Substitutions in an antibody Fv designed against an ATP synthase F1 delta/epsilon subunit

The target is an ATP synthase F1 complex delta/epsilon subunit N-terminal domain-containing protein from unclassified Candidatus Omnitrophota.

Target sequence: MAPSYKLRVITPHGEAYSGDVTHTLLPAEDGLVGVLAHHAPYVTSSQGGPLRIRETDGSEKVFRVGIGFFEVAHNEATFLTQSFTSTLSH

Starting Fv, numbered sequentially along each chain: VH: QVQLQESGPGLVKPSETLSLTCTVSGFSISLEIWSWIRQPPGKGLEWIGYIFSSEYSKFHSPLKSRVTISVDTSKNQFSLKLSSVTAADTAVYYCAKLGMLTKKKKLAAGDGDYWGQGTLVTVSS VL: DIQMTQSPSSLSASVGDRVTITCRASENIGNRLAWYQQKQGKAPKLLLYAADSLEDGVPSRFSGSGSGTDYTLTISSLQPEDFATYFCQHYLSLPFTFGQGTKLEIK

The two are predicted to dock like this:
Amino acid sequence: MAPSYKLRVITPHGEAYSGDVTHTLLPAEDGLVGVLAHHAPYVTSSQGGPLRIRETDGSEKVFRVGIGFFEVAHNEATFLTQSFTSTLSH
Amino acid sequence: QVQLQESGPGLVKPSETLSLTCTVSGFSISLEIWSWIRQPPGKGLEWIGYIFSSEYSKFHSPLKSRVTISVDTSKNQFSLKLSSVTAADTAVYYCAKLGMLTKKKKLAAGDGDYWGQGTLVTVSS
Amino acid sequence: DIQMTQSPSSLSASVGDRVTITCRASENIGNRLAWYQQKQGKAPKLLLYAADSLEDGVPSRFSGSGSGTDYTLTISSLQPEDFATYFCQHYLSLPFTFGQGTKLEIK
């Protein structure tokens, strides 16, 4: 029942993710930043790293993102990034 | 070294569209934040908007519907169009990479603040 | 939109003086503030970012301070090349607005 917002992740190849989420933990310029629904307008660059999201069904997903830019306003968020991949690691 | 250069007509008639291009050399335009700023003669700076360069990027501008900012990654260029100009749009127009938006722990080539030299656009009959 | 108000609009000073310019944001900008120097006929040059971080190549006589809504640029000992117009700009959220500028003139 947590409030949600729309998250999109866009790469040079297109929209890599679109969904309603309750939380996003992103690798911002000053470290990891958590974004909940109705977050105040905010922009930041990103050096890349782990992106963790919680979807409305309670599931959590972790991705690897590259260098990019994040914007949230009006309960919508966009992460523009060079890459977006599964977190399957060695 | 990173260089930015504005190009376009220096004189635009009222009600027409002002069109400028910024050519970036020494640094890839891709996945970076690029800005347009203007300064009316003898006045302060006004941030027009920015674009982060990807084919799917969107721009933002306080001038709203009159402004279009676009990117051509194959030419390493980004552009400004300002429609329905009036004398109030007479200004020096700068393209820039605003360095504070990219300051990180690790400095790389192209990290920094870079501005074009500016180009005066006069709106006159 | 976040409005940036600089004070004073202009000032006169002599070489060697300590100069202070202030910038007030209409809301908390969390130290996401930059200072620029602009000499007549030239593009602005970044001096400080993150309120108090000195850009590479900028003389140490320039310093920044402040937090929240109130920020200050200080030139500790004014040099002849420092006569210029100074601008602040926030970059917390869109749009990234500038202050109206402060013109620093030779007395």

All structures, and all judgments of whether binding strengthens, weakens or holds, are computed rather than measured.

1. Heavy-chain I33R/Y56L lowers predicted affinity relative to the starting design, which remains the template. In the template, I33 in CDR-H1 rests on target F69, and Y56 in CDR-H2 lies against target I10, H13 and G14. The mutant cannot be placed reliably on the target. A charge beside a phenyl ring or the loss of a broad aromatic side chain could each be responsible.

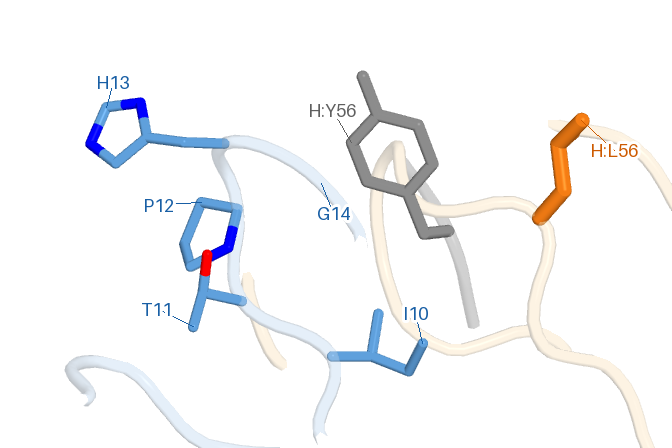
Heavy-chain Y56L beside target I10 and T11–G14, with the old side chain gray, the new one orange and target residues blue. The close-ups each come from a single predicted structure, whose polar contacts are dashed; the text counts only contacts that most of the models share.

2. With heavy-chain M100I/L101F in CDR-H3, predicted affinity rises. M100 only grazes target E29, whereas I100 packs against target F69, a suitable partner for a branched hydrocarbon. L101 brushes target S45, and F101 has no stable contact. Elsewhere, the heavy-chain L31 backbone gains a hydrogen bond to target Q82 and heavy-chain F52 reaches target I10 and T11, while heavy-chain K104 leaves target Q47. Improved nonpolar packing plausibly contributes, although neither substitution is isolated. Both are carried forward.

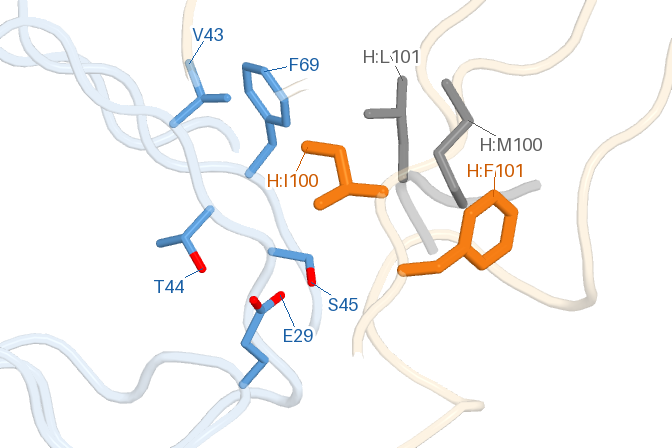
Heavy-chain M100I/L101F near target E29, V43–S45 and F69, with the old binder laid onto the new pose.

3. Heavy-chain I33Q is strongly disfavored by the calculation. It replaces the hydrocarbon covering target F69 with a polar amide, and no dependable pose results. Together with the arginine in mutant 1, this single substitution suggests that position 33 needs a nonpolar side chain against the ring.

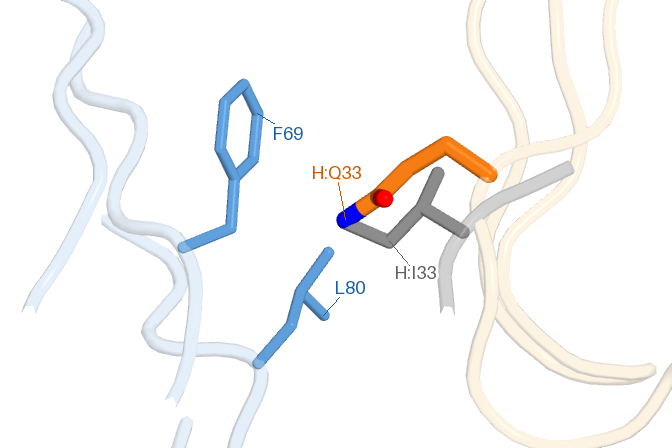
Heavy-chain I33Q beside target F69 and L80.

4. Predicted affinity increases with heavy-chain E55K in CDR-H2. The glutamate makes only slight contact with target G14, while the lysine lies along target P12, H13 and G14. Light-chain L94 also gains contact with target E71. No salt bridge appears, so the benefit may come from the longer aliphatic stem covering this stretch. This mutant becomes the template.

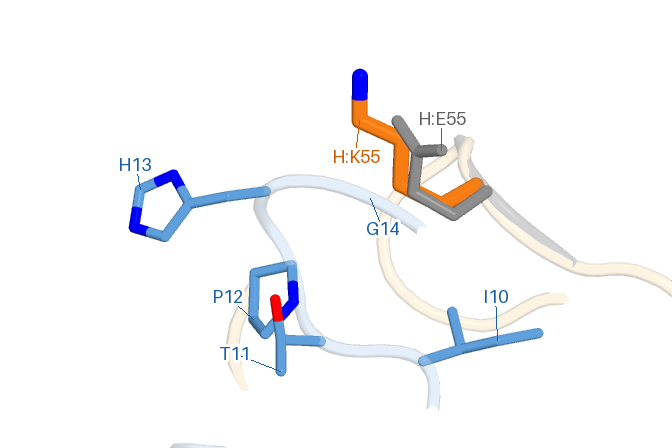
Heavy-chain E55K beside target I10 and T11–G14.

5. Heavy-chain K55R/G99P/T102S ranks far lower and is discarded. R55 keeps the contacts with target H13 and G14, exchanges target P12 for I10, and hydrogen-bonds to the H13 backbone. In CDR-H3, position 99 has no lasting contact as either residue, and S102, unlike the threonine, brushes target E29 and S45. These contacts do not explain the fall. Proline may restrict a loop conformation that glycine permits.

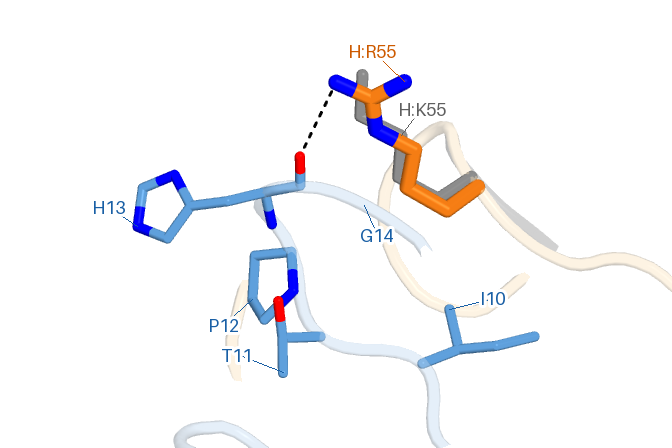
Heavy-chain K55R beside target I10 and T11–G14.

6. Heavy-chain S30A/E32Y/T102S ranks higher. The substituted residues stay peripheral: CDR-H1 positions 30 and 32 graze target P12 and Q82, respectively, both before and after, and S102 gains a slight contact with target S45. The larger changes occur elsewhere. Heavy-chain Y50 and Y56 both form hydrogen bonds to target E71, with Y56 also packing against it. Heavy-chain I100 leaves target F69, and light-chain L94 and F96 leave target E71 and V43, respectively. Tyrosine hydroxyls are good donors to a carboxylate, so the gain may be indirect. All three substitutions enter the template.

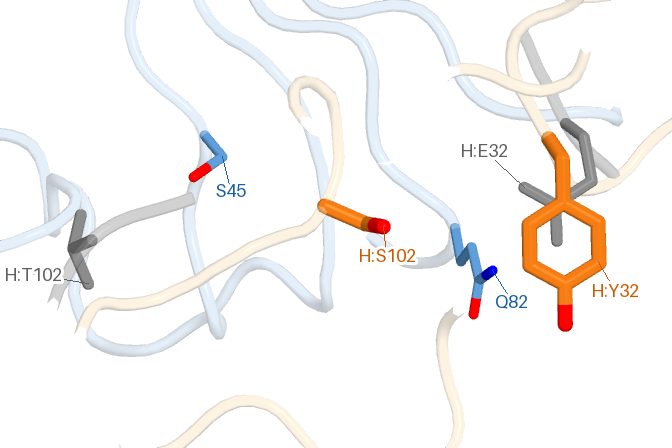
Heavy-chain E32Y/T102S near target S45 and Q82, with the old binder laid onto the new pose.

7. Predicted affinity falls with heavy-chain G99P/D111S, and the template is unchanged. Neither CDR-H3 position holds a stable contact with the target before or after. Light-chain F96 replaces light-chain L94 against target V43, which hardly accounts for the result. G99P is shared with mutant 5, consistent with an effect on loop shape, but it is not tested alone.

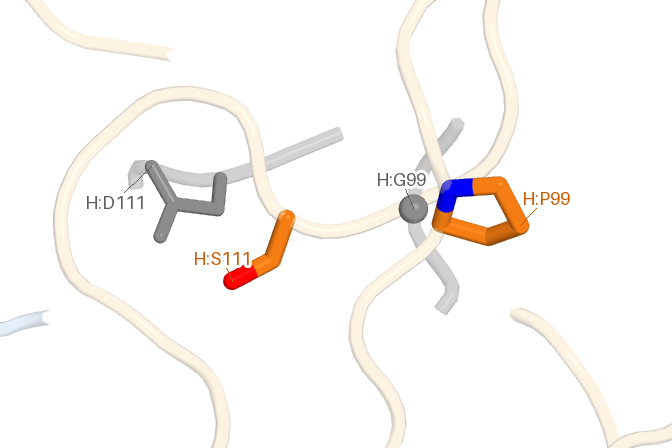
Heavy-chain G99P/D111S, with no target residue close enough to be drawn.

8. Heavy-chain S53W in CDR-H2 makes predicted affinity much lower. The serine lightly touches target T11 and P12, and the tryptophan packs against target P12 and T81. Heavy-chain F101 gains target S45, but heavy-chain I33 loses target L80, and heavy-chain Y50 loses both target F69 and its hydrogen bond to E71. The bulky indole probably pushes its neighbors out of more valuable contacts.

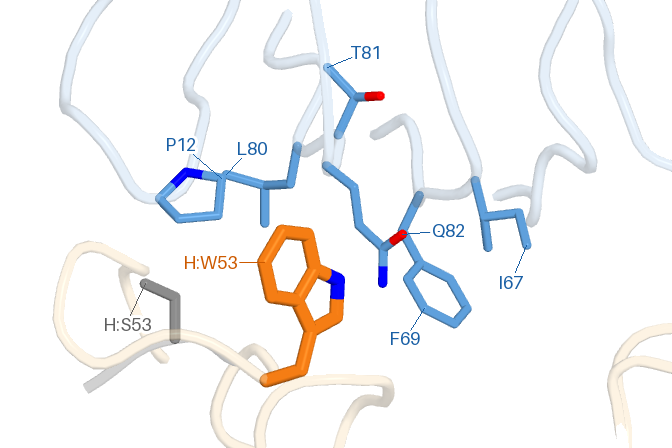
Heavy-chain S53W near target P12, I67, F69 and L80–Q82, with the old binder laid onto the new pose.

9. Heavy-chain I33V/F52I with light-chain L92I ranks much lower. In the template, I33 covers target F69 and L80, and F52 in CDR-H2 spans target I10, T11, P12 and L80. L92 in CDR-L3 forms a backbone-to-backbone hydrogen bond with target V43. The mutant's placement is uncertain. All three replacements are hydrophobic, which suggests that size and shape also matter at one or more of these positions.

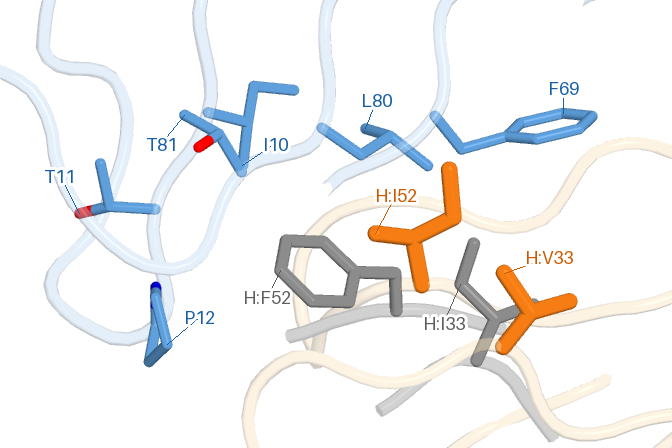
Heavy-chain I33V/F52I near target I10–P12, F69, L80 and T81, with the mutant laid onto the template's pose.

10. Predicted affinity decreases sharply with heavy-chain L31I in CDR-H1. Isoleucine packs on target Q82 but lacks the backbone hydrogen bond that leucine makes to it. Contacts are also lost between heavy-chain I33 and target L80, heavy-chain Y56 and target E71, and light-chain L94 and target V43. In exchange, heavy-chain F101 reaches target V43 and S45, and light-chain R32 hydrogen-bonds to the V43 backbone. Because the two residues are isomers, shape is the likely cause: leucine may let the loop backbone sit better against Q82.

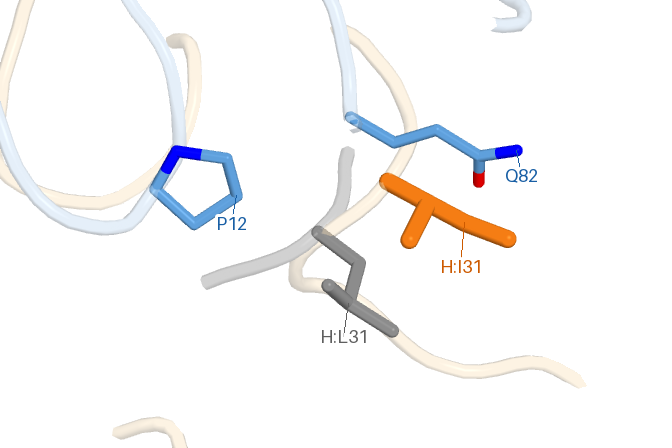
Heavy-chain L31I beside target P12 and Q82.

11. The calculation strongly disfavors heavy-chain A30I/F52T/F101W. In the template, A30 just touches target P12, F52 covers target I10–P12 and L80, and F101 now rests on target F69. The mutant yields no trustworthy pose. Threonine is probably too small and polar to replace the ring at 52, although added bulk at 30 or 101 could also interfere.

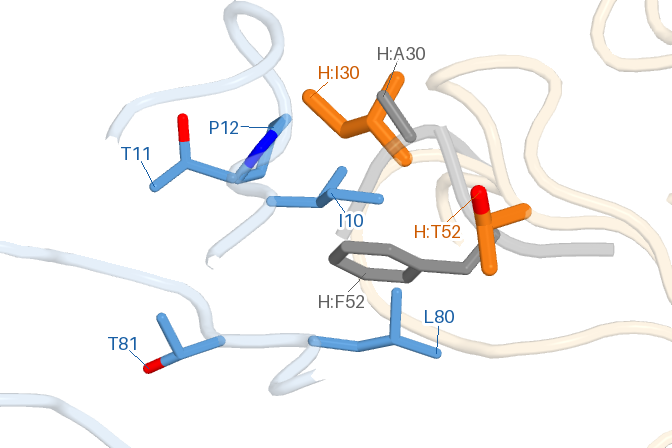
Heavy-chain A30I/F52T near target I10–P12, L80 and T81.

12. For heavy-chain F52L with light-chain L92W, predicted affinity is far lower. The binder shifts, and L52 keeps target L80 but trades target I10–P12 for F69 and E71. W92 only grazes target Y42, without the backbone hydrogen bond to V43. Heavy-chain L31 moves onto target T11 and L80 and loses its bond to Q82. Heavy-chain Y32 gains target F69, heavy-chain Y50 loses it, and heavy-chain I33 leaves target L80. The new packing apparently fails to compensate for the original contacts.

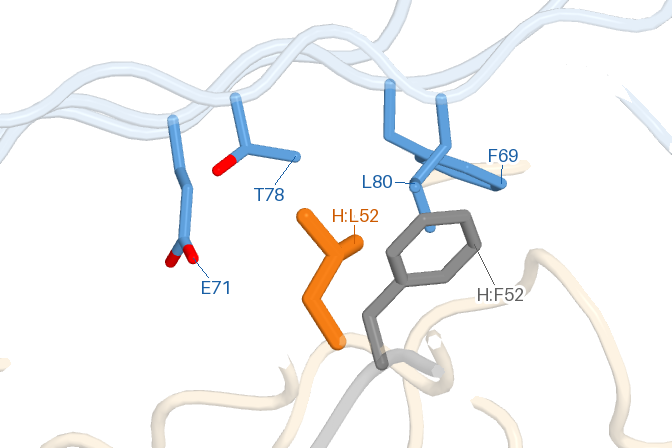
Heavy-chain F52L near target F69, E71, T78 and L80, with the old binder laid onto the new pose.

13. Heavy-chain F52Y with light-chain R32N causes a large fall in predicted affinity. Tyrosine adds a hydroxyl to the ring that covers target I10–P12 and L80. Asparagine, short and neutral, cannot reproduce the salt bridge from R32 in CDR-L1 to target E29. The mutant's binding mode is unresolved, and either a crowded hydroxyl or the missing charge pair could be the cause.

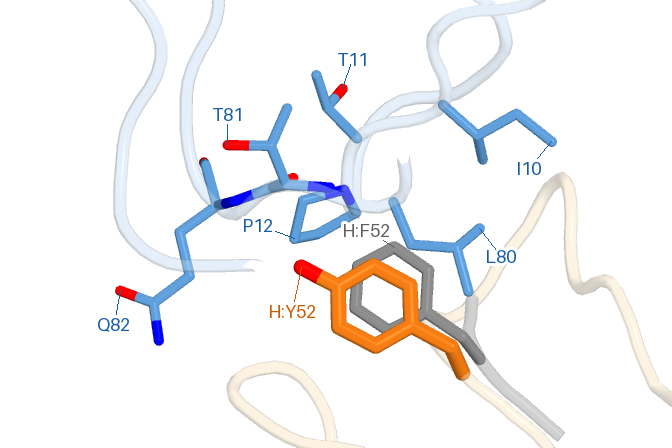
Heavy-chain F52Y near target I10–P12 and L80–Q82.

14. Heavy-chain S102R with light-chain L92G/S93D ranks far below the template. There, S102 brushes target S45, L92 pairs with the target V43 backbone, and S93 rests on target P41. No reliable complex is modelled for the mutant. Glycine can still form a backbone hydrogen bond but may loosen CDR-L3, aspartate puts a charge beside a nonpolar proline, and arginine may be too large for its position.

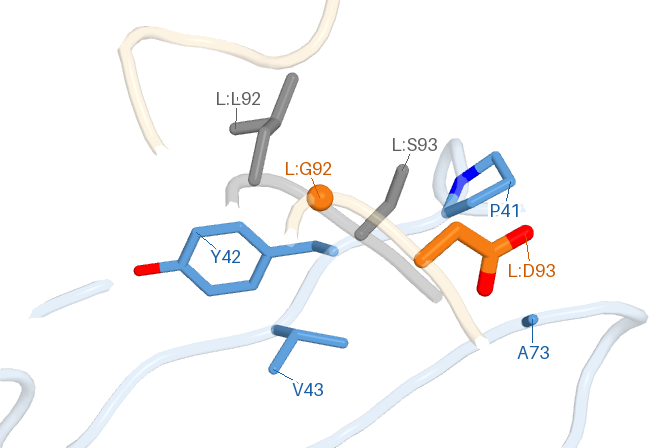
Light-chain L92G/S93D near target P41, Y42, V43 and A73.

15. Predicted affinity is lower for heavy-chain L31F/Y50A/S102G. F31 packs on target P12, T81 and Q82 but, like I31, lacks the backbone hydrogen bond to Q82. A50 in CDR-H2 gives up the tyrosine's contacts with target F69 and L80 and its bond to E71. G102 replaces a slight contact with target S45 by a backbone hydrogen bond to target E29. The pose shifts: heavy-chain Y32 and F52 reach target F69 and heavy-chain F101 reaches target S45, while F52 leaves target I10 and T11 and heavy-chain I33 leaves target L80. Removing Y50 plausibly contributes, and the mutant is not retained.

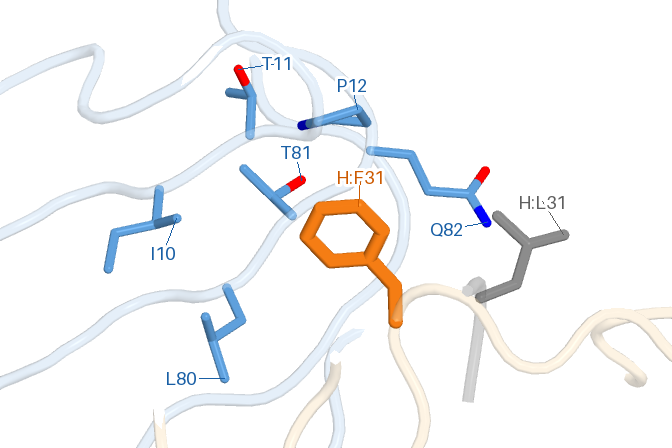
Heavy-chain L31F near target I10–P12 and L80–Q82, with the old binder laid onto the new pose.

Mutant 6 is the best design overall, carrying heavy-chain S30A/E32Y/E55K/M100I/L101F/T102S. Its predicted affinity is far higher than that of the starting design, and its interface is modelled with moderate confidence.

Final Fv: VH: QVQLQESGPGLVKPSETLSLTCTVSGFSIALYIWSWIRQPPGKGLEWIGYIFSSKYSKFHSPLKSRVTISVDTSKNQFSLKLSSVTAADTAVYYCAKLGIFSKKKKLAAGDGDYWGQGTLVTVSS VL: DIQMTQSPSSLSASVGDRVTITCRASENIGNRLAWYQQKQGKAPKLLLYAADSLEDGVPSRFSGSGSGTDYTLTISSLQPEDFATYFCQHYLSLPFTFGQGTKLEIK

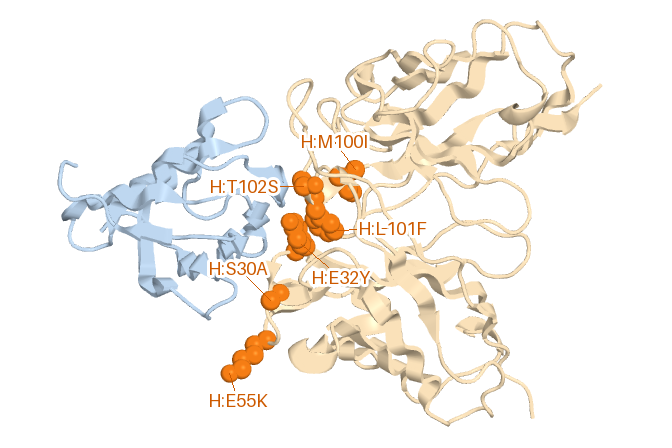
The final complex, with the target pale blue, the binder pale orange and side chains that differ from the start shown as orange spheres.

The predictions favor closely fitted nonpolar cover over the target's strand residues I10, F69 and L80 and the adjoining T11–P12 loop. Heavy-chain I33, Y50, F52, Y56 and F101 provide it. Isoleucine at 33 and phenylalanine at 52 appear worth keeping, although position 52 is only varied in combination. Around this patch, the favored design meets target E71 with the hydroxyls of heavy-chain Y50 and Y56 and a salt bridge from heavy-chain K58, and target E29 with light-chain R32. Backbone hydrogen bonds join heavy-chain L31 to target Q82 and light-chain L92 to target V43, with light-chain S93 and L94 resting on target P41 and V43. Lysine is favored over glutamate at heavy-chain 55, although it is not among the final model's main contacts.

Single substitutions indicate that a polar residue at heavy-chain 33, a bulky one at 53 and isoleucine at 31 are best avoided. Combined mutants argue less firmly against proline at heavy-chain 99 and against replacing heavy-chain Y50 or light-chain R32 and L92. Added contacts are generally disfavored when they displace the existing packing and hydrogen bonds.